# Talking a nanobody onto a HicB-like antitoxin

Our target was a HicB-like antitoxin domain protein from Catenulispora, possibly one domain of a longer sequence. HicB antitoxins are known for neutralizing partner toxins called HicA. The binder was a nanobody, a single antibody domain that reaches its target mainly through three loops, CDR1, CDR2 and CDR3.

Every structure and every binding outcome here was computed, not measured in a laboratory. Whether any of these designs really binds is unknown.

Residues are numbered sequentially along each chain.

Target sequence: MTGPATPETYRAIAELDGEWWVVTVPDLRGVYTQGRTYEQARAMARDAIATMLDTAPDRVAVAMEVRLPGHAEDTISEVARARAARDEAAAAEQRKLRESARRLKAAGVKVVDAAVLLGVSKQRVYQLLTDH

Starting nanobody: QVQLQESGGGLVQPGGSLRLSCAASGSIESLNEIGWYRQAPGKQREQVATILSGGIAYYADSVKGRFTISRDNAKNTVYLQMNSLKPEDTAVYYCNAGWPVGPTRGGFSWGQGTQVTVSS

Predicted starting complex, target first:
Amino acid sequence: MTGPATPETYRAIAELDGEWWVVTVPDLRGVYTQGRTYEQARAMARDAIATMLDTAPDRVAVAMEVRLPGHAEDTISEVARARAARDEAAAAEQRKLRESARRLKAAGVKVVDAAVLLGVSKQRVYQLLTDH
Amino acid sequence: QVQLQESGGGLVQPGGSLRLSCAASGSIESLNEIGWYRQAPGKQREQVATILSGGIAYYADSVKGRFTISRDNAKNTVYLQMNSLKPEDTAVYYCNAGWPVGPTRGGFSWGQGTQVTVSS
């Protein structure tokens, strides 16, 4: 008895060669393919792996590792780091809004006034006071 | 759908040569890749040589310097020249080709295989 299998993830290296994305799969002997777009190249890699293993494509996941001249792929990491910092700051803001809404209520501040003071809607203040 | 037919396998003594052919049912210029894989009994299938449409060829380390992949676009045929054959090269050799099927899928075909046996 087996339930639906979680796809197995394979590392794939994607590099530009002229107008093609060339993909190699280091952990499988000699799987080589290419695509005219990055997403086509990933699709070709997934399906090439599935064909090599004689399995369904939905049993294969591909973790693409991009390599570009002059380490230009580093800019992708820079965007990811900036996005993570933004997400962390947003999470911190939500925690502080919840804490502040609770403290204002305990101090006797009405919801209409707490909303103005915190810069959010009344509806949001109610949510902050009732959600965990 | 591209159909592939291998030929050229056989029995050969160590040190001998064979040339395998893979005839495609359509243009090999439109394929993303085409190449050769082999499988010995009880072993995993392994890549031998692959040529991409742009002309780059990849070889397994075990065959570099001994095997050469080439293509004849006019005949829609890919060749594997195998020199200095060793008993370890004994396997069924399969031709394989890949092509895009829309932007999110790849199509692949395997040939039926041709037996290469390297033995005294």
């Amino acid at each position: 008895m087996t339930g639906p299998a979680t796809p197995e993830t394979y590392r794939a290296i994607a590099e530009l060669d002229g107008e093609w994305w060339v993909v190699t799969v280091p952990d499988l002997r000699g799987v080589y393919t290419q695509g005219r777009t990055y997403e086509q190249a990933r699709a070709m890699a997934r399906d090439a792996i599935a064909t090599m293993l004689d399995t369904a494509p939905d049993r294969v996941a591909v973790a693409m590792e991009v390599r570009l001249p002059g380490h230009a792929e580093d800019t992708i990491s820079e965007v990811a780091r900036a996005r993570a910092a933004r997400d962390e700051a947003a999470a911190a803001e939500q925690r502080k809004l919840r804490e502040s809404a609770r403290r204002l209520k305990a101090a006797g501040v009405k919801v209409v006034d707490a909303a103005v003071l915190l810069g959010v809607s009344k509806q949001r203040v109610y949510q902050l006071l009732t959600d965990h | 759908q591209v159909q592939l037919q291998e030929s050229g396998g056989g029995l050969v003594q160590p040190g001998g040569s064979l040339r395998l052919s893979c005839a495609a049912s359509g243009s090999i210029e439109s394929l993303n890749e085409i190449g050769w894989y082999r499988q010995a009994p009880g072993k995993q299938r392994e890549q031998v040589a692959t040529i991409l449409s742009g002309g780059i060829a990849y070889y397994a380390d075990s065959v570099k310097g001994r095997f050469t992949i080439s293509r004849d676009n006019a005949k829609n045929t890919v060749y594997l020249q195998m020199n200095s054959l060793k008993p370890e090269d004994t396997a069924v050799y399969y031709c394989n080709a890949g092509w895009p099927v829309g932007p999110t899928r790849g199509g692949f075909s395997w040939g039926q295989g041709t037996q290469v046996t390297v033995s005294s």

## The site and the starting interface

The site combined strand residues, including the target's Asp17, Trp20, Val22 and Tyr32 to Gly35, with helix residues from Glu39 to Met52. It offered greasy and aromatic surface, polar groups, and acids such as Asp47.

In the starting model, the binder's CDR1 and CDR2 lay mostly along the strands. Asn32 bonded to target Gln34, Glu33 to target Thr33, and Leu52 packed against target Val22 and Gln34. CDR3 covered the helices, with Phe108 on target Met44, Asp47, Ala48 and Thr51.

Each swap was made on the best design so far, and a design took that title only if it was predicted to bind better.

## G54I

We began in CDR2, where the binder's Gly54 came only marginally near target Gln34. The swap put a bulky, greasy side chain in place of almost nothing.

Against the starting design, G54I likely lost on binding, by a large margin. The model didn't settle on a reliable placement, so there were no new contacts to interpret. The added bulk may have been hard to fit in this context.

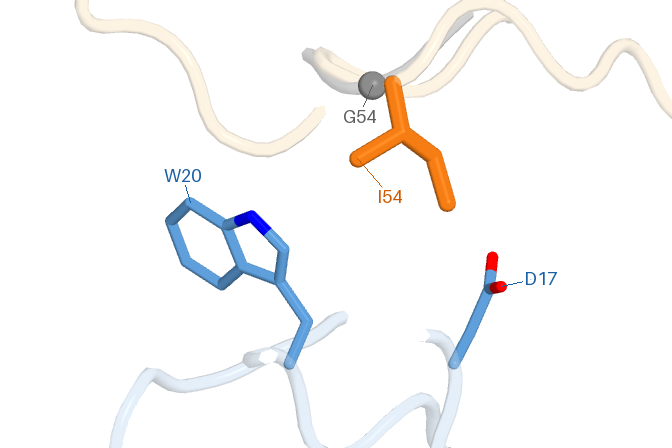
Close-up of G54I laid onto the earlier design's pose, with the old side chain in gray, the new one in orange and target residues Asp17 and Trp20 in blue. Here and below, any dashes link polar atoms that lie close in one sampled model; the text counts only contacts that most of the models share.

## F108H

Next came CDR3. Phe108 packed on target Met44, Asp47, Ala48 and Thr51, but its side chain couldn't hydrogen-bond to the nearby acid.

After F108H, the predicted affinity for the target was higher, so His108 was carried forward. Its side chain and its backbone each hydrogen-bonded to target Asp47, while packing on Asp47, Ala48 and Thr51 remained. A polar ring probably suited this acidic spot better than a purely greasy one, even though binder Glu46 lost its salt bridge with target Arg29.

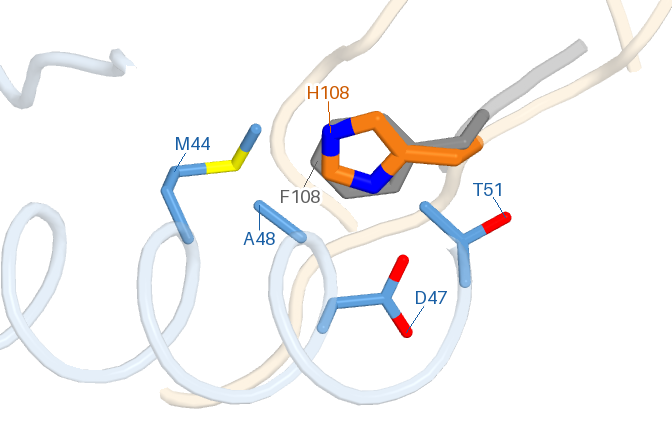
Close-up of F108H with target residues Met44, Asp47, Ala48 and Thr51.

## H108S

What if the same position kept a polar group but lost the ring? Serine replaced the histidine that was bonding to target Asp47.

H108S on the binder: predicted binding was far down versus the best design so far. No dependable pose emerged. Serine is polar but much smaller, so it may not have filled the space or reached the partners that histidine did.

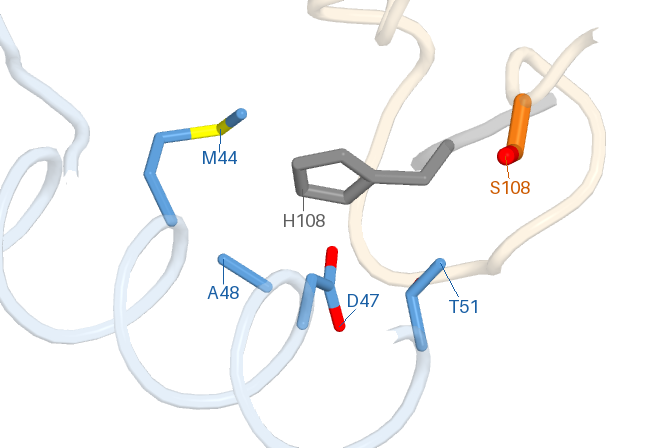
Close-up of H108S with target residues Met44, Asp47, Ala48 and Thr51.

## Y58M

Back in CDR2, Tyr58 packed against target Tyr32, one aromatic residue against another. Methionine kept some greasy bulk but removed the ring.

Against the best design so far, Y58M likely lost on binding, and heavily. The modelled placement was too uncertain to read contacts from. Losing the aromatic partner for target Tyr32 is a plausible reason.

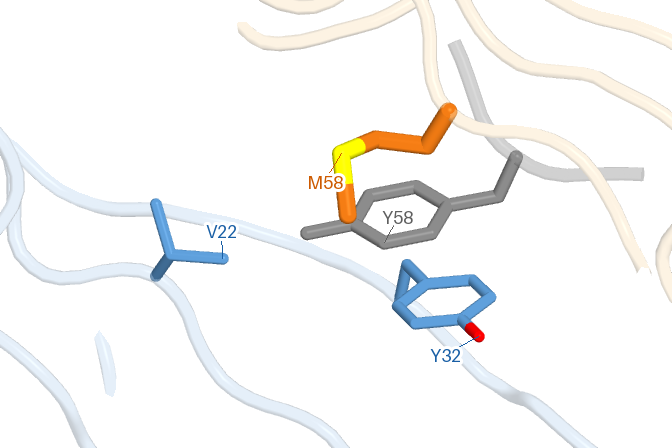
Close-up of Y58M with target residues Val22 and Tyr32.

## I56Y

Ile56, also in CDR2, packed on target Asp17. Tyrosine offered a larger side chain with a polar end.

After I56Y, the predicted affinity for the target was lower. Yet Tyr56 still packed on Asp17, binder Glu46 regained its salt bridge with target Arg29, and binder Ser53 picked up packing on target Trp20. The contacts don't explain the loss.

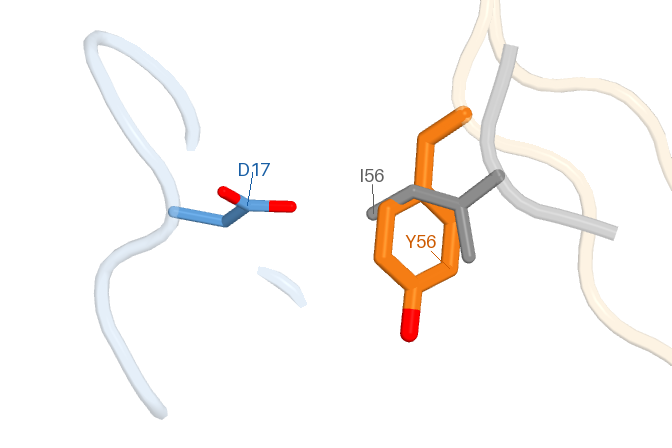
Close-up of I56Y with target residue Asp17.

## T104R

In CDR3, Thr104 made only glancing contact with target Ala43. Arginine brought length and a positive charge to a helix that also carries Glu39.

T104R on the binder: predicted binding was down versus the best design so far. Arg104 came near target Glu39 and Ala43 but formed no salt bridge. Elsewhere, Ile56 lost its packing on target Asp17, while binder Arg45 gained a hydrogen bond to the backbone of target Thr51 and Ser53 gained packing on Trp20. One inference is that the long charged chain found too little to pay for its presence.

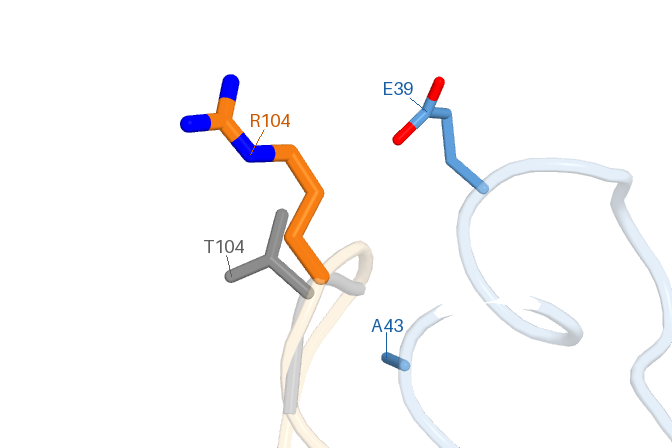
Close-up of T104R with target residues Glu39 and Ala43.

## P100Y

Pro100 was a compact CDR3 residue packed on target Gln40 and Met44. Tyrosine was considerably bigger.

Against the best design so far, P100Y likely lost on binding, with a large drop. The model offered no trustworthy view of Tyr100 at the interface. The extra size may have been difficult to accommodate.

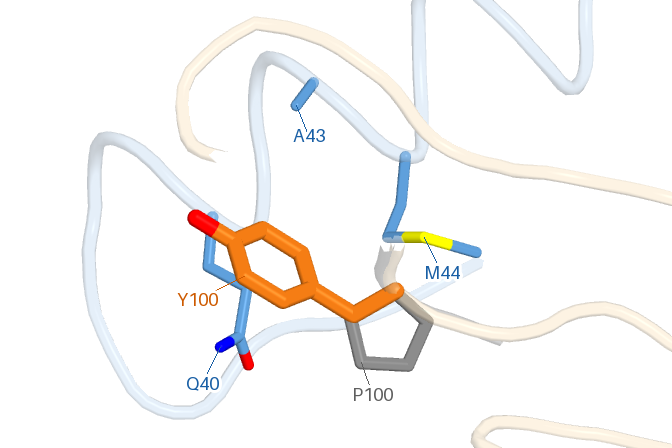
Close-up of P100Y with target residues Gln40, Ala43 and Met44.

## L52F

Leu52 sat in the middle of CDR2's contact with the strands, packing on target Val22, Tyr32, Thr33 and Gln34. Phenylalanine kept the greasy character and added a ring.

After L52F, the predicted affinity for the target was lower. Phe52 kept three of those neighbors but lost Val22. Around it, binder Glu33 no longer packed on Thr33, and Ser53 lost its hydrogen bond to Gln34, despite new hydrogen bonds from Arg45 and Gln47. The larger ring probably fitted this greasy spot less well than leucine.

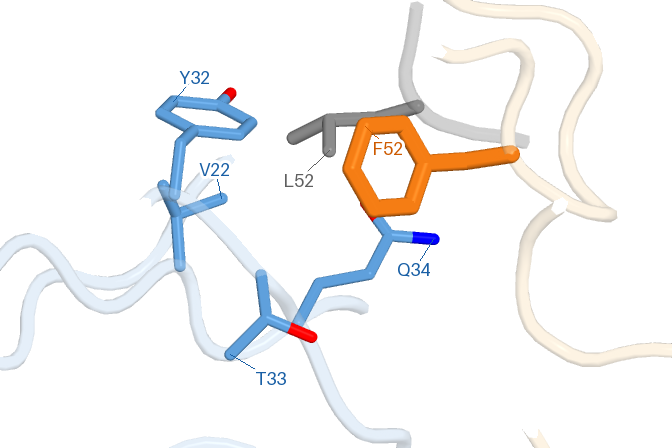
Close-up of L52F with target residues Val22, Tyr32, Thr33 and Gln34.

## E33S

In CDR1, Glu33 hydrogen-bonded to target Thr33 and packed on it. Serine was smaller and uncharged, though still polar.

E33S on the binder: predicted binding was far down versus the best design so far. With no confident arrangement, the new contacts stayed unknown. The shorter side chain may have given up too much reach.

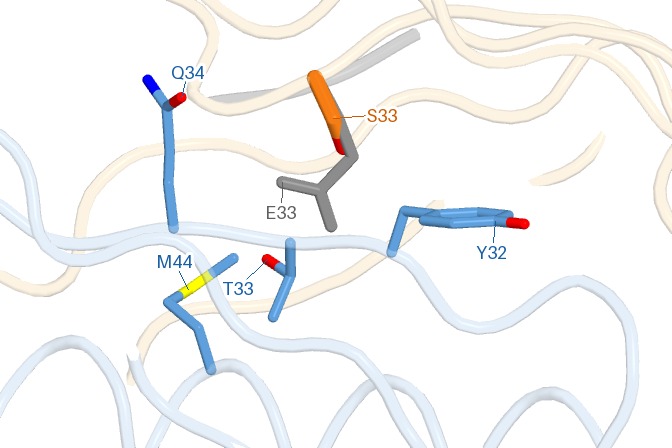
Close-up of E33S with target residues Tyr32, Thr33, Gln34 and Met44.

## N32Q, S53Y and I56Y

This design combined three swaps. Asn32 hydrogen-bonded to the backbone of target Gln34 and packed on Gln34 and Met44; Ser53 also hydrogen-bonded to Gln34; Ile56 packed on Asp17. The replacements were all larger.

Against the best design so far, the trio likely lost on binding, by a wide margin. No reliable pose came out of it. Added bulk around the Gln34 contacts may have hurt, but the blame can't be divided among the three. I56Y alone had already been predicted to weaken binding, though less severely.

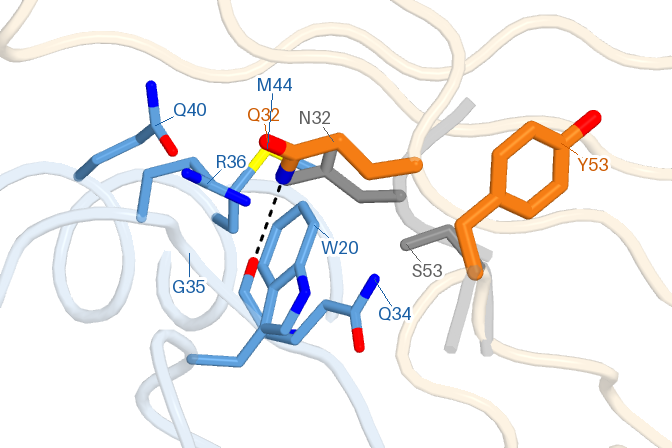
Close-up of N32Q and S53Y with target residues Trp20, Gln34, Gly35, Arg36, Gln40 and Met44.

## H108D

We returned to His108, still bonding to target Asp47. Aspartate was polar too, but negatively charged.

After H108D, the predicted affinity for the target was much lower, and the model found no convincing placement. A likely reason is charge: this swap set one acid near another.

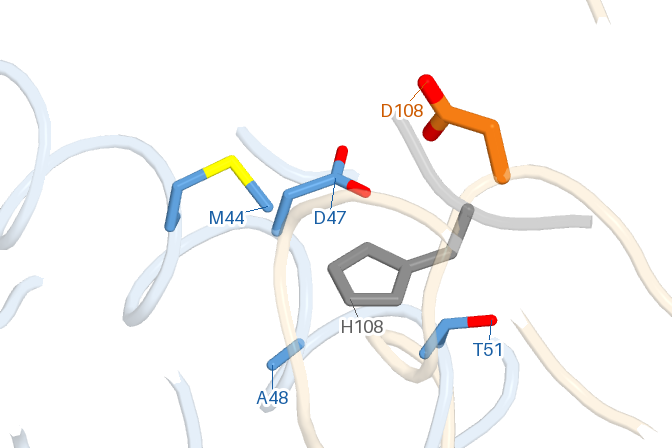
Close-up of H108D laid onto the earlier design's pose, with target residues Met44, Asp47, Ala48 and Thr51.

## E33R

Glu33 came up again, with its hydrogen bond to target Thr33. This time the swap reversed its charge.

E33R on the binder: predicted binding was up versus the best design so far, and Arg33 was carried forward. It formed a salt bridge with target Asp47 and packed on Thr33 and Ala48. His108 gave up its backbone bond to Asp47 and some packing, but gained a hydrogen bond to Thr51. Pairing a positive side chain with Asp47 probably helped.

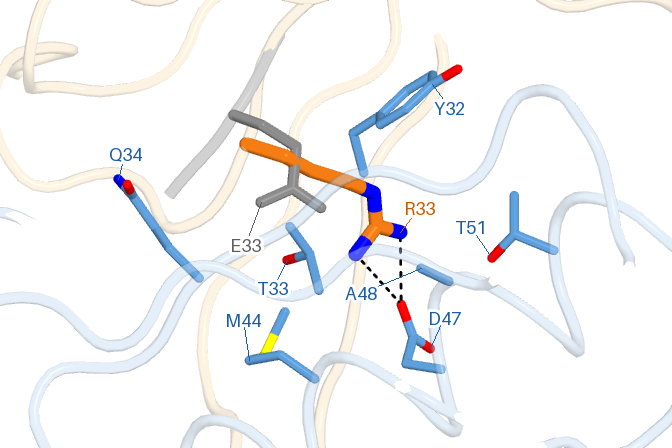
Close-up of E33R with target residues Tyr32, Thr33, Met44, Asp47, Ala48, Thr51 and Gln34.

## G98A, W99G and H108G

Three CDR3 swaps came together here. Gly98 and Trp99 made only slight contact with target Met44, whereas His108 hydrogen-bonded to Asp47 and Thr51.

Against the best design so far, this combination likely lost on binding, and badly. Gly108 made no steady contact with the target, and Pro100 lost its packing on Gln40 and Met44. Glycine has no side chain to replace histidine's bonds, which may have contributed, but the separate effects remain unknown.

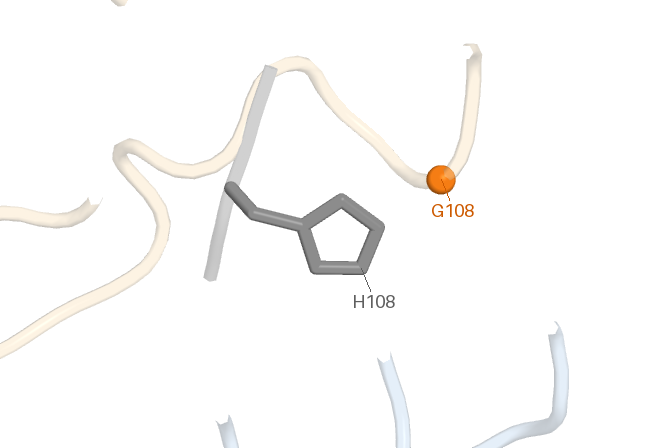
Close-up of H108G with the old binder laid onto the new pose, where no target residue is close enough to be drawn.

## R33M

Arg33 now held the salt bridge to target Asp47. Methionine kept length but dropped the charge.

After R33M, the predicted affinity for the target was far lower, without a dependable pose. Losing the positive partner for Asp47 is the simplest inference.

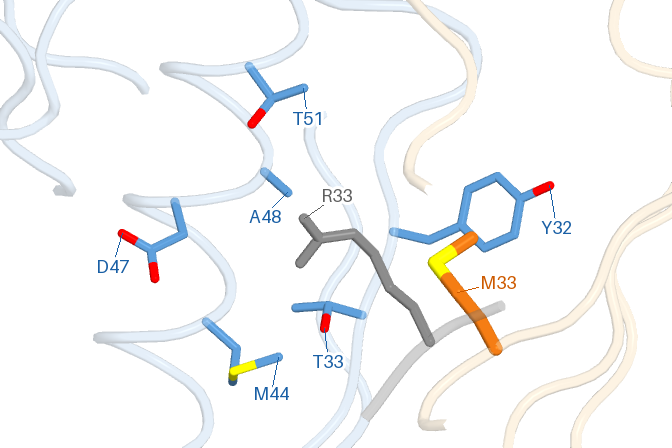
Close-up of R33M with target residues Tyr32, Thr33, Met44, Asp47, Ala48 and Thr51.

## G54I, I56K and H108N

G54I returned, now in company. Gly54 had no steady target contact, Ile56 only grazed Asp17, and His108 bonded to Asp47 and Thr51.

G54I, I56K and H108N on the binder: predicted binding was up versus the best design so far, and all three were carried forward. Ile54 packed on target Asp17 and Trp20, Lys56 stayed marginal near Asp17, and Asn108 kept both hydrogen bonds while packing on Asp47 and Thr51. Greasy contact with Trp20 may have helped, but no single swap can claim the gain.

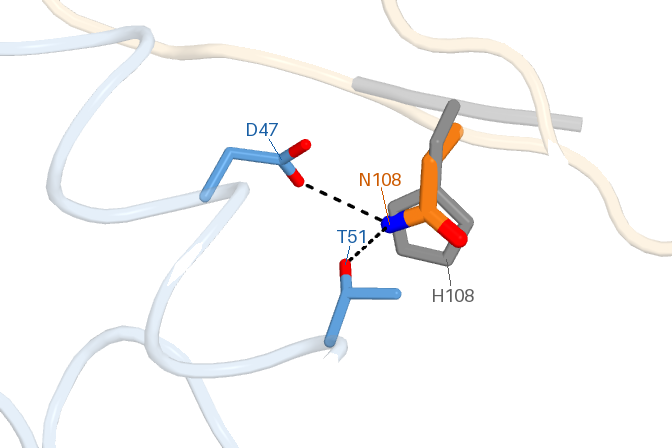
Close-up of H108N with target residues Asp47 and Thr51.

## T104Y

Thr104 still did little beyond brushing target Ala43. Tyrosine offered an aromatic ring instead of arginine's charge.

Against the best design so far, T104Y likely tied on binding, so Thr104 stayed. Tyr104 packed on target Glu39, but that added contact apparently brought no net benefit.

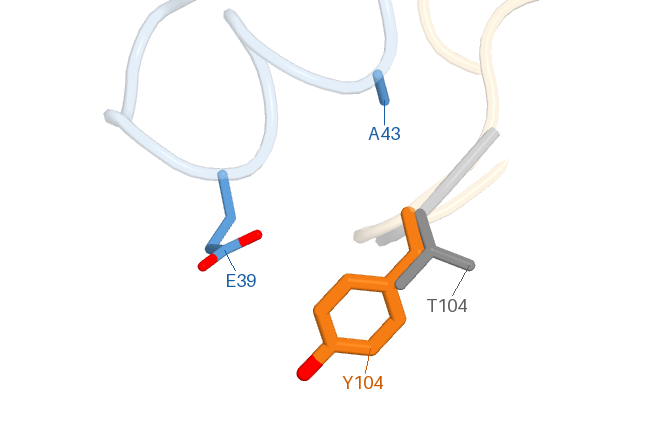
Close-up of T104Y with target residues Glu39 and Ala43.

## L52V, Y58W and P100T

This design touched three established packing positions: Leu52 on the strands, Tyr58 on target Tyr32, and Pro100 on Gln40 and Met44.

After these swaps, the predicted affinity for the target was much lower. Val52 lost Val22 but gained Tyr32; Trp58 kept Tyr32 and added Gly30; Thr100 kept both its neighbors. Elsewhere, binder Asp61 lost its salt bridge with target Arg29. Valine's smaller size may have mattered, but the combination hides each swap's share.

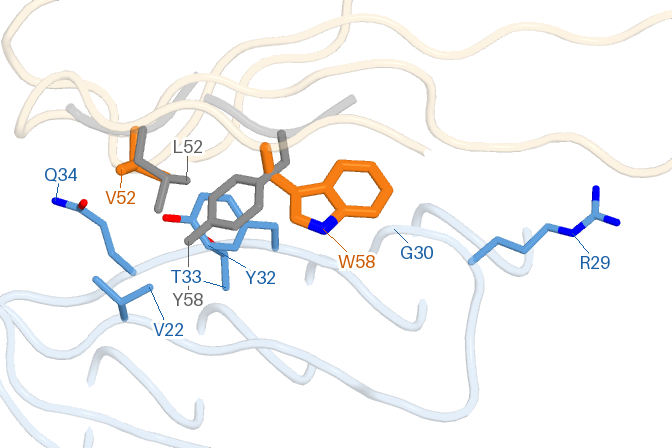
Close-up of L52V and Y58W with target residues Val22, Arg29, Gly30, Tyr32, Thr33 and Gln34.

## N96S

Asn96, in CDR3, made only slight contact with target Thr51. Serine was a smaller polar replacement.

N96S on the binder: predicted binding was far down versus the best design so far. Ser96 made the same slight contact, so the interface doesn't explain the size of the drop.

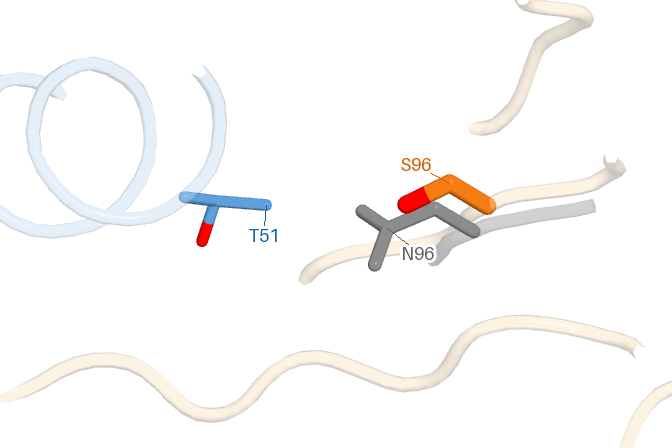
Close-up of N96S with target residue Thr51.

## The best design overall

The best design overall carried E33R, G54I, I56K and F108N relative to the start, and was predicted to bind far better than it.

Final nanobody: QVQLQESGGGLVQPGGSLRLSCAASGSIESLNRIGWYRQAPGKQREQVATILSIGKAYYADSVKGRFTISRDNAKNTVYLQMNSLKPEDTAVYYCNAGWPVGPTRGGNSWGQGTQVTVSS

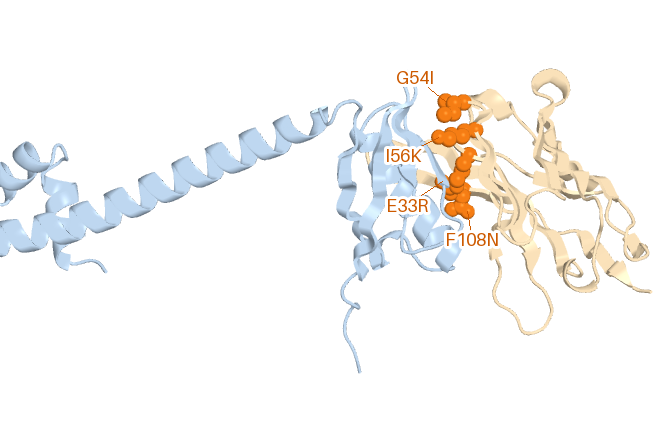
The whole final complex, with the target in pale blue, the binder in pale orange and the side chains that differ from the start as orange spheres.

## What this target wants from a binder

The predictions favor answering target Asp47 from two sides. Position 33 wants a long, positively charged side chain: arginine beat glutamate, while serine and methionine fared far worse. Position 108 wants a neutral polar side chain able to bond to Asp47 and Thr51. Histidine beat phenylalanine, and asparagine worked within a winning trio; avoid aspartate, serine and probably glycine, which was tested only in company.

Along the strands, they favor keeping Leu52 against the greasy patch and Tyr58 against target Tyr32. Pro100 looks best left compact, since tyrosine was costly; threonine's own effect is unclear. Asn32 and Ser53 both bonded to Gln34, so keeping them is prudent, though their replacements were never tested alone.

Position 54 depends on context: isoleucine failed alone in the starting design but belonged to the later winning trio. At 56, avoid tyrosine; lysine is acceptable in that trio, its own contribution unknown. Position 104 tolerated tyrosine without benefit and disfavored arginine. Finally, keep Asn96, even though its visible contacts don't say why.